Mutating a nanobody against a pseudouridine synthase

The starting design was a 118-residue nanobody that sat against a mostly helical face of a pseudouridine synthase from an Oceanospirillaceae bacterium. All structures and binding changes here are a model's predictions, not laboratory observations.

Target sequence: MATAQAAQLLRELGVLQREIQNVGLWSDLSPSEEAMMSSQPFCCDSMSFTSWLQWIFVPRMLYMIESESALPGKSAMHPMAVEALAEMQEQAKGVLDSVKRLDVLISA

Starting nanobody: QVQLVESGGGLVQPGGSLRLSCVDSRSFLSFYTMNWYRQAPGKERELVAALTSSGRTNYADSVKGRFTISRDNAKNTVYLQMRDLKPEDTAVYYCNLSLPGYPDFGPWGQGTQVTVSS

Structure prediction before any mutation:
């Protein structure tokens, strides 16, 4: 992975965290071990999408970047984010935009 | 690669104060749980204080009310303010970052010596 891509990803992960905080969804309450082991996309049967972002996606990305492991070759989180946050309308715009940029950065 | 650098240790008399600093080369400290550990000679490393990514703090019973963990994101720095120091606080102090789901991940600093003696 290129150094520039890693730096862009780290900055965008920071934006994502801030946007989730802005809408009050960055939490102290981690999902149970059982919930974290879901085999469903985004753990959609066991936790909210923003909880999946906070407790699975962000730590996984940080781990891969910091260990210089191979990143996923593609990412398509934005459609799920749109569905999961539909009731928040404009309030969720920052989170949705950040997820879309992350999909693009990862899939490049 | 992340590198953590602790500083601020030294020799102090009982009842004194020190502030330890831990500097991370990255601008994204708010992702991590920030931890301070200490290890006295011949003892196991023990958790002293933690600050979660949501801002919640946790302290070992032996330091509650005397130690305060805090973070300055603009400086990429975590602090451990130590007050009312006692000889039993003598140890090498380490800062460390942790991630949910990755218990063995997390850079360690080199440590800074705190010595409390009369």
């Amino acid at each position: 992975m290129a150094t520039a891509q890693a730096a862009q990803l780290l900055r965008e992960l920071g934006v994502l965290q801030r946007e989730i905080q802005n809408v009050g969804l960055w939490s102290d309450l981690s999902p149970s071990e059982e919930a974290m082991m879901s085999s469903q996309p985004f753990c959609c049967d066991s936790m909210s999408f923003t909880s999946w972002l906070q407790w699975i996606f962000v730590p996984r990305m940080l781990y891969m970047i910091e260990s210089e492991s191979a990143l996923p070759g593609k990412s398509a989180m934005h459609p799920m984010a749109v569905e999961a946050l539909a009731e928040m309308q404009e309030q969720a715009k920052g989170v949705l935009d950040s997820v879309k940029r992350l999909d693009v950065l990862i899939s490049a | 690669q992340v590198q953590l650098v602790e500083s601020g240790g030294g020799l102090v008399q009982p009842g004194g104060s020190l502030r330890l600093s831990c500097v991370d080369s990255r601008s994204f400290l708010s992702f991590y749980t920030m931890n301070w550990y200490r290890q006295a000679p011949g003892k196991e490393r023990e958790l002293v204080a933690a600050l979660t990514s949501s801002g919640r703090t946790n302290y070992a019973d032996s330091v509650k009310g005397r130690f305060t963990i805090s973070r300055d994101n603009a400086k990429n720095t975590v602090y451990l303010q130590m007050r009312d120091l006692k000889p039993e606080d003598t140890a090498v102090y380490y800062c460390n970052l942790s991630l949910p789901g990755y218990p063995d991940f997390g850079p360690w600093g080199q440590g800074t010596q705190v010595t409390v003696s009369s």

Numbering runs sequentially along each chain rather than by an antibody scheme. The binder's CDR1 lay along the target helix bearing Leu10, Leu13, Gly14 and Gln17. CDR2 met a target loop at Trp26 and Asp28, while CDR3 covered a helical stretch from Trp55 to Glu66. Every mutation was made in the binder, starting from the running best.

Round 1 tried F31L in CDR1, where Phe31 rested against the target's Leu13, Gly14, Gln17, Val58 and Leu62. Carrying F31L, the binder was predicted to bind far better than the start, and it became the running best. Leu31 kept all those partners except Val58, and the binder's Tyr32 gained a hydrogen bond to target Glu66. A smaller, flexible hydrophobic side chain probably fitted between the helices more comfortably than a rigid ring.

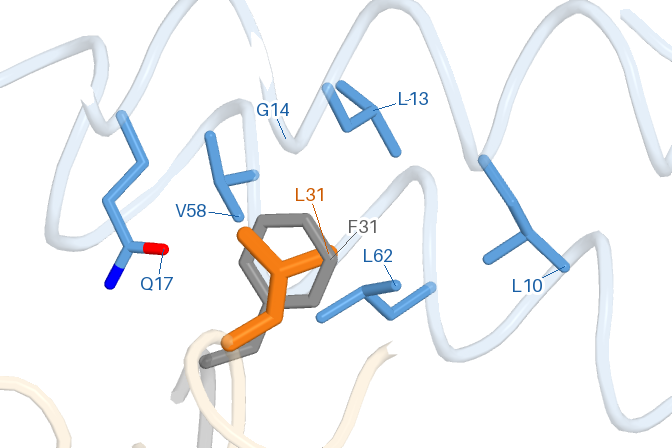
F31L among target Leu13, Gly14, Gln17, Val58 and Leu62, with the old side chain gray, the new one orange and target residues blue. Throughout, dashed lines are the polar contacts of just the one model drawn; the text follows the consensus of the predictions, so the two can differ.

Round 2 made F28V, also in CDR1, where Phe28 lay against target Leu10 and Arg11. On a quick computational pass, F28V seemed to hurt binding badly. Val28 held no lasting contact and the binder shifted, suggesting that the ring had helped steady this edge of the interface.

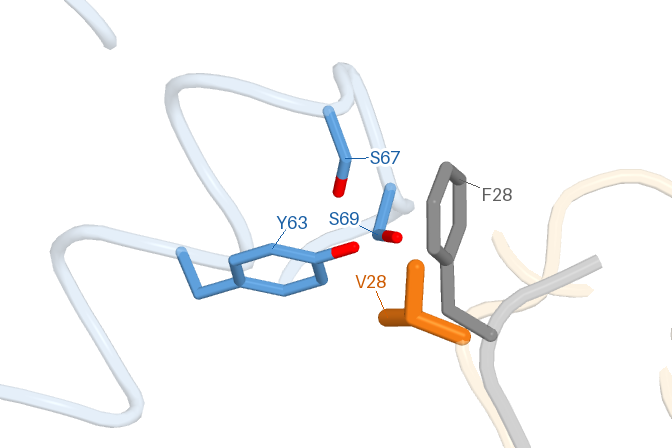
F28V with target Tyr63, Ser67 and Ser69, the earlier binder overlaid on the variant's pose.

Round 3 introduced Y102G in CDR3, where Tyr102 covered target Pro59, Arg60 and Tyr63. The model's guess was that Y102G weakened binding greatly. Gly102 made no steady contact, and the binder's Ser53 lost its hold on target Trp26, although its Arg56 gained a hydrogen bond to the backbone of target Asp28. Removing the ring probably left a broad patch uncovered and loosened the loop.

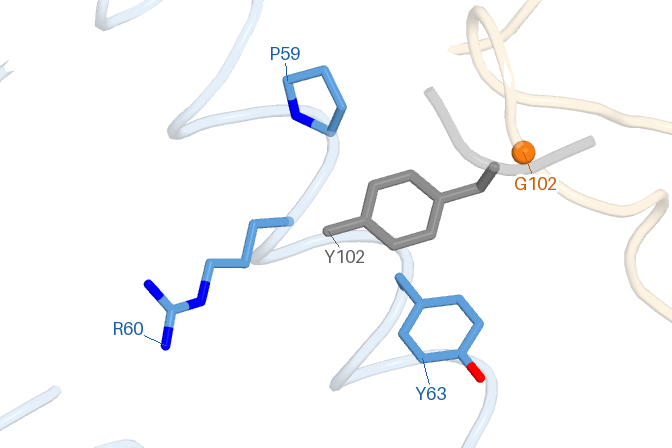
Y102G beside target Pro59, Arg60 and Tyr63.

Round 4 tested L31I, replacing the leucine that touched target Leu13, Gly14, Gln17 and Leu62. For this variant, expected binding was much weaker than the running best's. The model could not place it reliably, so contacts offered no explanation. Isoleucine matches leucine in size but branches nearer the backbone, which may have been awkward here.

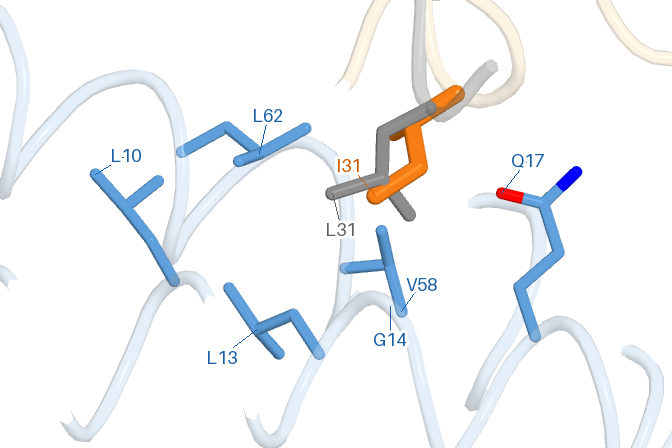
L31I among target Leu13, Gly14, Gln17 and Leu62.

Round 5 combined Y32D in CDR1 with R56K in CDR2. Tyr32 touched target Leu62 and hydrogen-bonded to Glu66, while Arg56 formed a salt bridge with target Asp28. With both mutations, the binder was heavily impaired in predicted binding. It adopted a different pose, with Asp32 salt-bridged to target Arg60 and Lys56 lacking a stable partner. This round could not divide the blame between them.

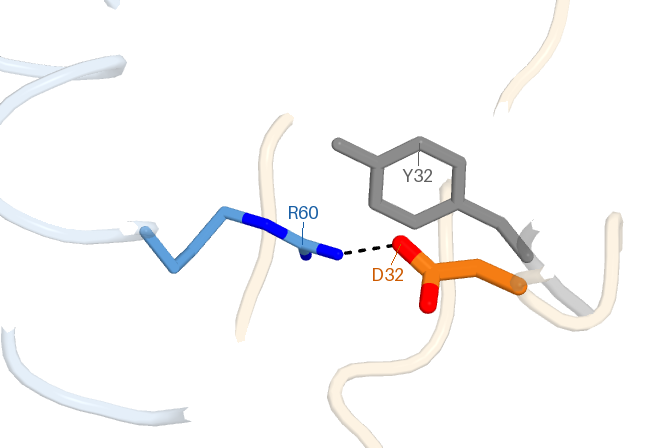
Y32D with target Arg60, the earlier binder overlaid on the variant's pose.

Round 6 paired S53G in CDR2 with F105Y in CDR3. Ser53 nestled against target Trp26 and hydrogen-bonded to it, and Phe105 leaned on target Tyr63 and Glu66. At first pass, the pair looked very harmful to modelled binding. Gly53 only grazed target Gln17, Gln21 and Trp26, whereas Tyr105 kept the old ring's partners. The lost serine bond was a plausible cause, but neither mutation was tested alone.

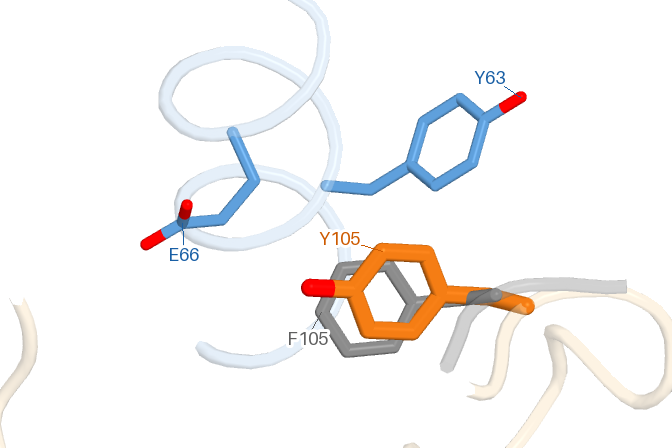
F105Y beside target Tyr63 and Glu66.

Round 7 tried Y102E, again replacing the ring over target Pro59, Arg60 and Tyr63. The prediction was that Y102E weakened binding sharply. Glu102 touched only Tyr63 and formed no salt bridge with Arg60. Together with the glycine result, this suggested that the patch needed a broad packing surface, for which a negative charge was no substitute.

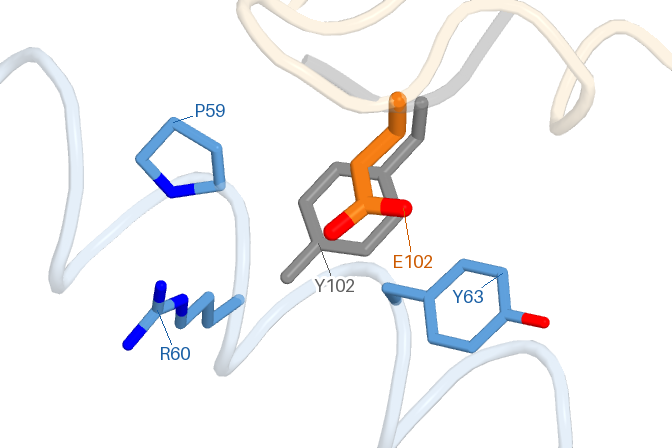
Y102E beside target Pro59, Arg60 and Tyr63.

Round 8 made F28M, at the phenylalanine touching target Leu10 and Arg11. For the F28M variant, we would expect binding far below the running best's. Its placement was too uncertain to reveal why, but a similarly large hydrophobic side chain was apparently not enough.

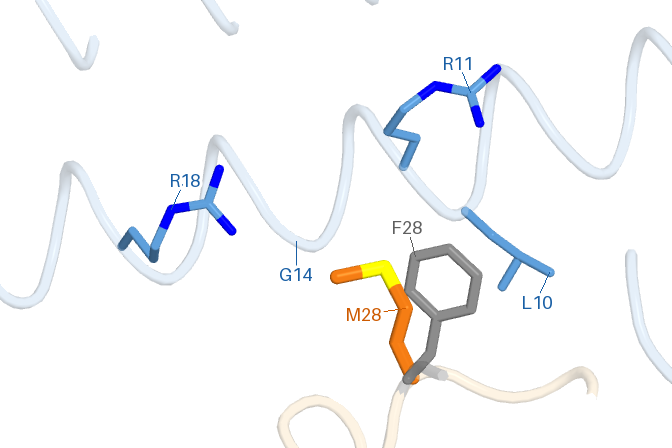
F28M near target Leu10, Arg11, Gly14 and Arg18, the variant overlaid on the earlier design's pose.

Round 9 combined F28V with G106N. Phe28 still lay against target Leu10 and Arg11, while Gly106 in CDR3 had no regular contact with the target. Carrying both, the binder was improved in predicted binding and became the running best. Val28 touched Leu10, and Asn106 made no steady contact. The binder's Ser54 gained a hydrogen bond to the backbone of target Ser27, while its Tyr32 lost the one to target Glu66. Since F28V alone had fared poorly, Asn106 made the difference alongside valine. The contacts did not explain how, though replacing glycine may have restrained CDR3.

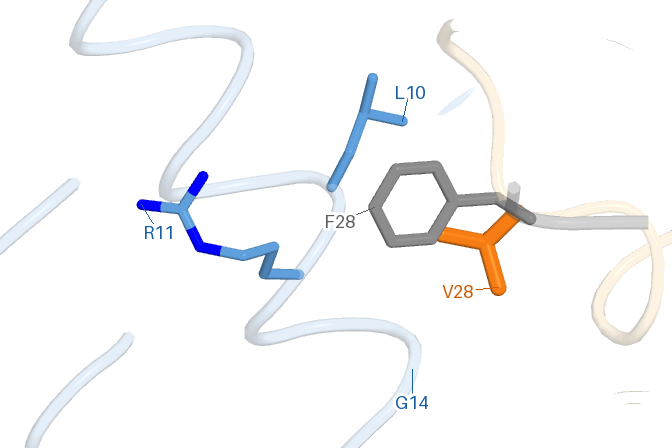
F28V beside target Leu10, Arg11 and Gly14.

Round 10 tested L31F on this new background, where Leu31 contacted target Leu13, Gln17 and Leu62. A quick look at the prediction suggested that L31F hurt binding severely. Phe31 additionally reached Gly14 and Val58, but the binder lost hydrogen bonds from its Ser27 to target Glu66 and from its Ser54 to the target loop. Its Leu99 also let go of target Tyr63. The bulkier ring probably made local contacts at the expense of the wider fit.

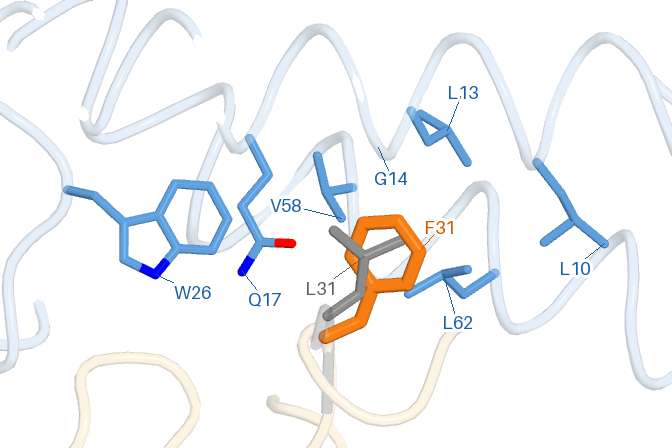
L31F among target Leu13, Gly14, Gln17, Val58 and Leu62.

Round 11 joined L31F to S54K. Leu31 sat against target Leu13, Gln17 and Leu62, and Ser54 in CDR2 bonded to the backbone of target Ser27 and touched Asp28. The computed guess was that the pair greatly weakened binding. Phe31 again reached Gly14 and Val58, Lys54 lay against target Trp26, and the pose moved. The binder's Ser27, Ser30 and Ser53 each lost an interaction. L31F alone had been very costly, so the lysine's share remained unclear.

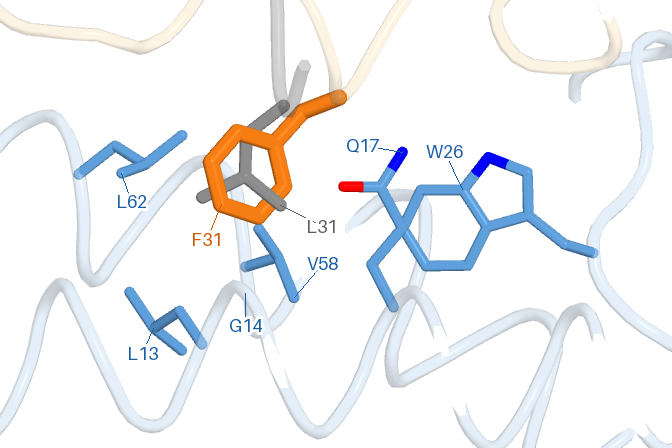
L31F with target Leu13, Gly14, Gln17, Trp26, Val58 and Leu62.

Round 12 made S54L alone, at the serine that met target Ser27 and Asp28. For this variant, binding was expected to be weaker than the running best's. Leu54 touched target Trp26, Ser27 and Asp28 but could not supply the hydroxyl's hydrogen bond. Hydrophobic contact seemed a poor trade on this largely polar loop.

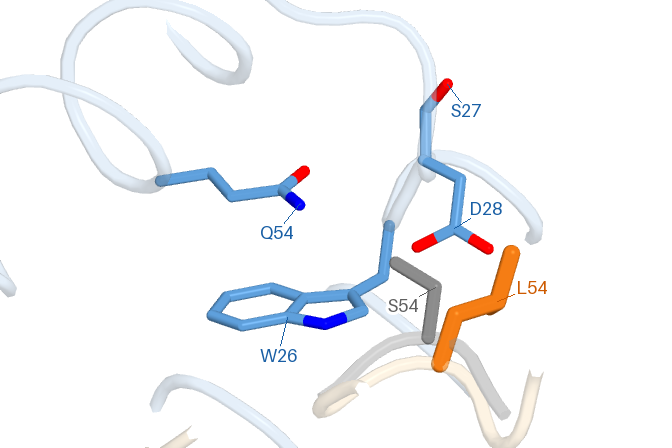
S54L beside target Trp26, Ser27 and Asp28.

Round 13 tried Y32D by itself, with Tyr32 now resting on target Leu62. Carrying Y32D, the binder was much worse in computed binding. As in round 5, it sat differently, with Asp32 paired to target Arg60. That salt bridge apparently could not make up for losing the ring and the original fit.

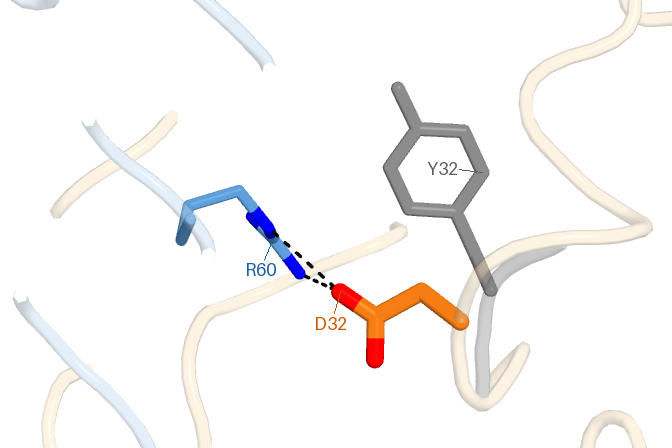
Y32D and target Arg60, with the earlier binder superposed on the variant's pose.

Round 14 combined S30L in CDR1 with R56N. Ser30 hydrogen-bonded to target Gln17 through both backbone and side chain, and Arg56 lay against target Asp28. A quick pass with the model suggested that the pair hurt binding. Leu30 met target Leu62, and Asn56 hydrogen-bonded to Asp28. CDR1 rearranged: the backbones of its Leu29 and Leu31 took over bonding to Gln17, while Leu31 lost target Leu13 and Leu62. Displacing Leu31 may have been the cost, though neither mutation was isolated.

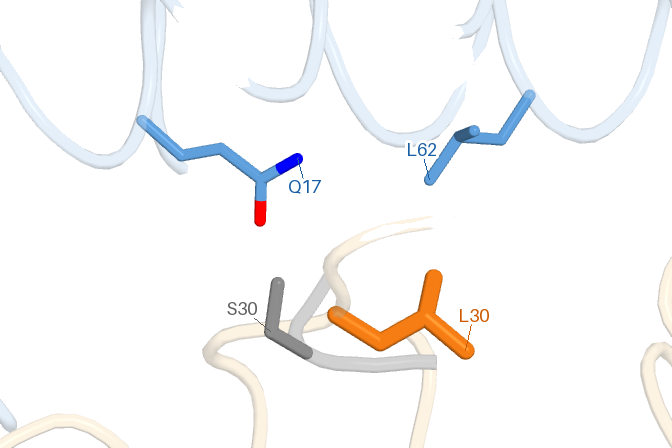
S30L with target Gln17 and Leu62.

Round 15 tested Y32N, at the tyrosine touching target Leu62. The model's estimate was that Y32N weakened binding by a wide margin. No dependable pose emerged, but as uncharged asparagine fared poorly too, the missing ring may have mattered more than aspartate's charge.

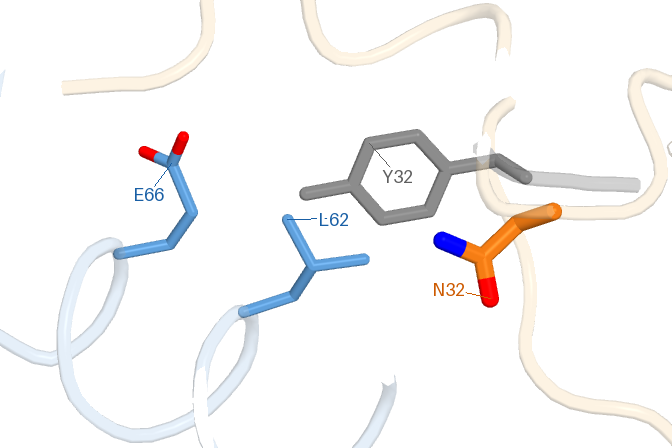
Y32N near target Leu62 and Glu66, the variant overlaid on the earlier design's pose.

Round 16 made R26N in CDR1, where Arg26 only brushed target Leu10. For the R26N variant, we would expect binding about on par with the running best's, and the mutation was not kept. Asn26 merely skimmed target Leu10 and Glu66, so this position probably contributed little with either residue.

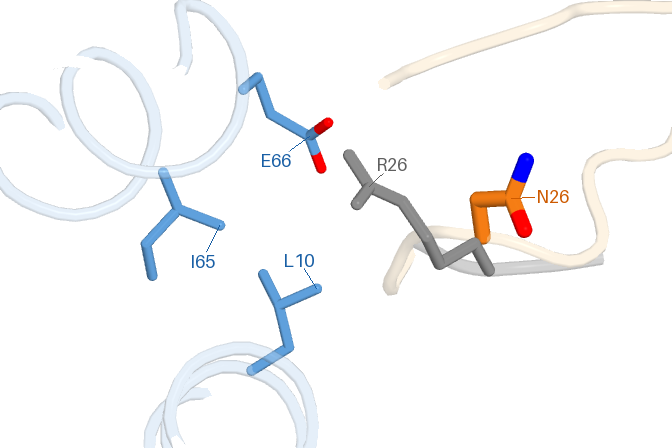
R26N near target Leu10, Ile65 and Glu66.

The best design overall came from round 9 and carried F28V, F31L and G106N. It had a confidently modelled interface and was predicted to bind far better than the start.

Final nanobody: QVQLVESGGGLVQPGGSLRLSCVDSRSVLSLYTMNWYRQAPGKERELVAALTSSGRTNYADSVKGRFTISRDNAKNTVYLQMRDLKPEDTAVYYCNLSLPGYPDFNPWGQGTQVTVSS

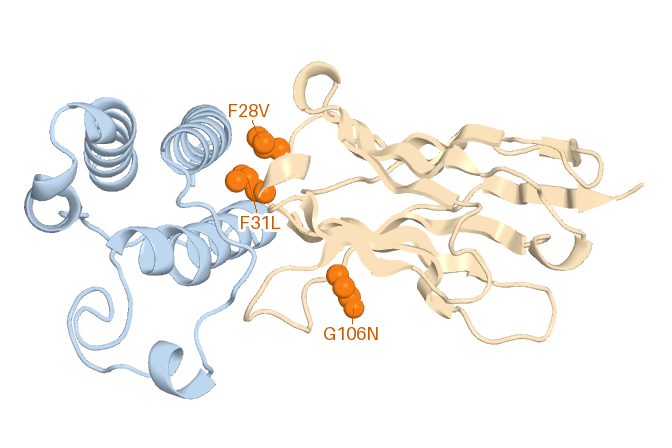
The final complex, with the target pale blue, the binder pale orange and the side chains that differ from the start as orange spheres.

For this target, the predictions favored leucine at binder position 31, against target Leu13, Gln17 and Leu62, over both phenylalanine and isoleucine. They favored keeping the binder's Tyr32 on target Leu62 and its Tyr102 across target Pro59, Arg60 and Tyr63. The binder's Leu99, Pro100 and Phe105 completed that hydrophobic cover, though none was tested singly.

Around these contacts, the best design used binder serines for hydrogen bonds: Ser27 to target Glu66, Ser30 to Gln17, Ser53 to Trp26 and Ser54 to the target loop's backbone. Only Ser54 was replaced on its own, and leucine served less well there. Valine at binder position 28 was favored only together with Asn106. The predictions argued against methionine at 28, against trading either interface tyrosine for a small or acidic residue, and against assuming that more contact or a new salt bridge means a better fit.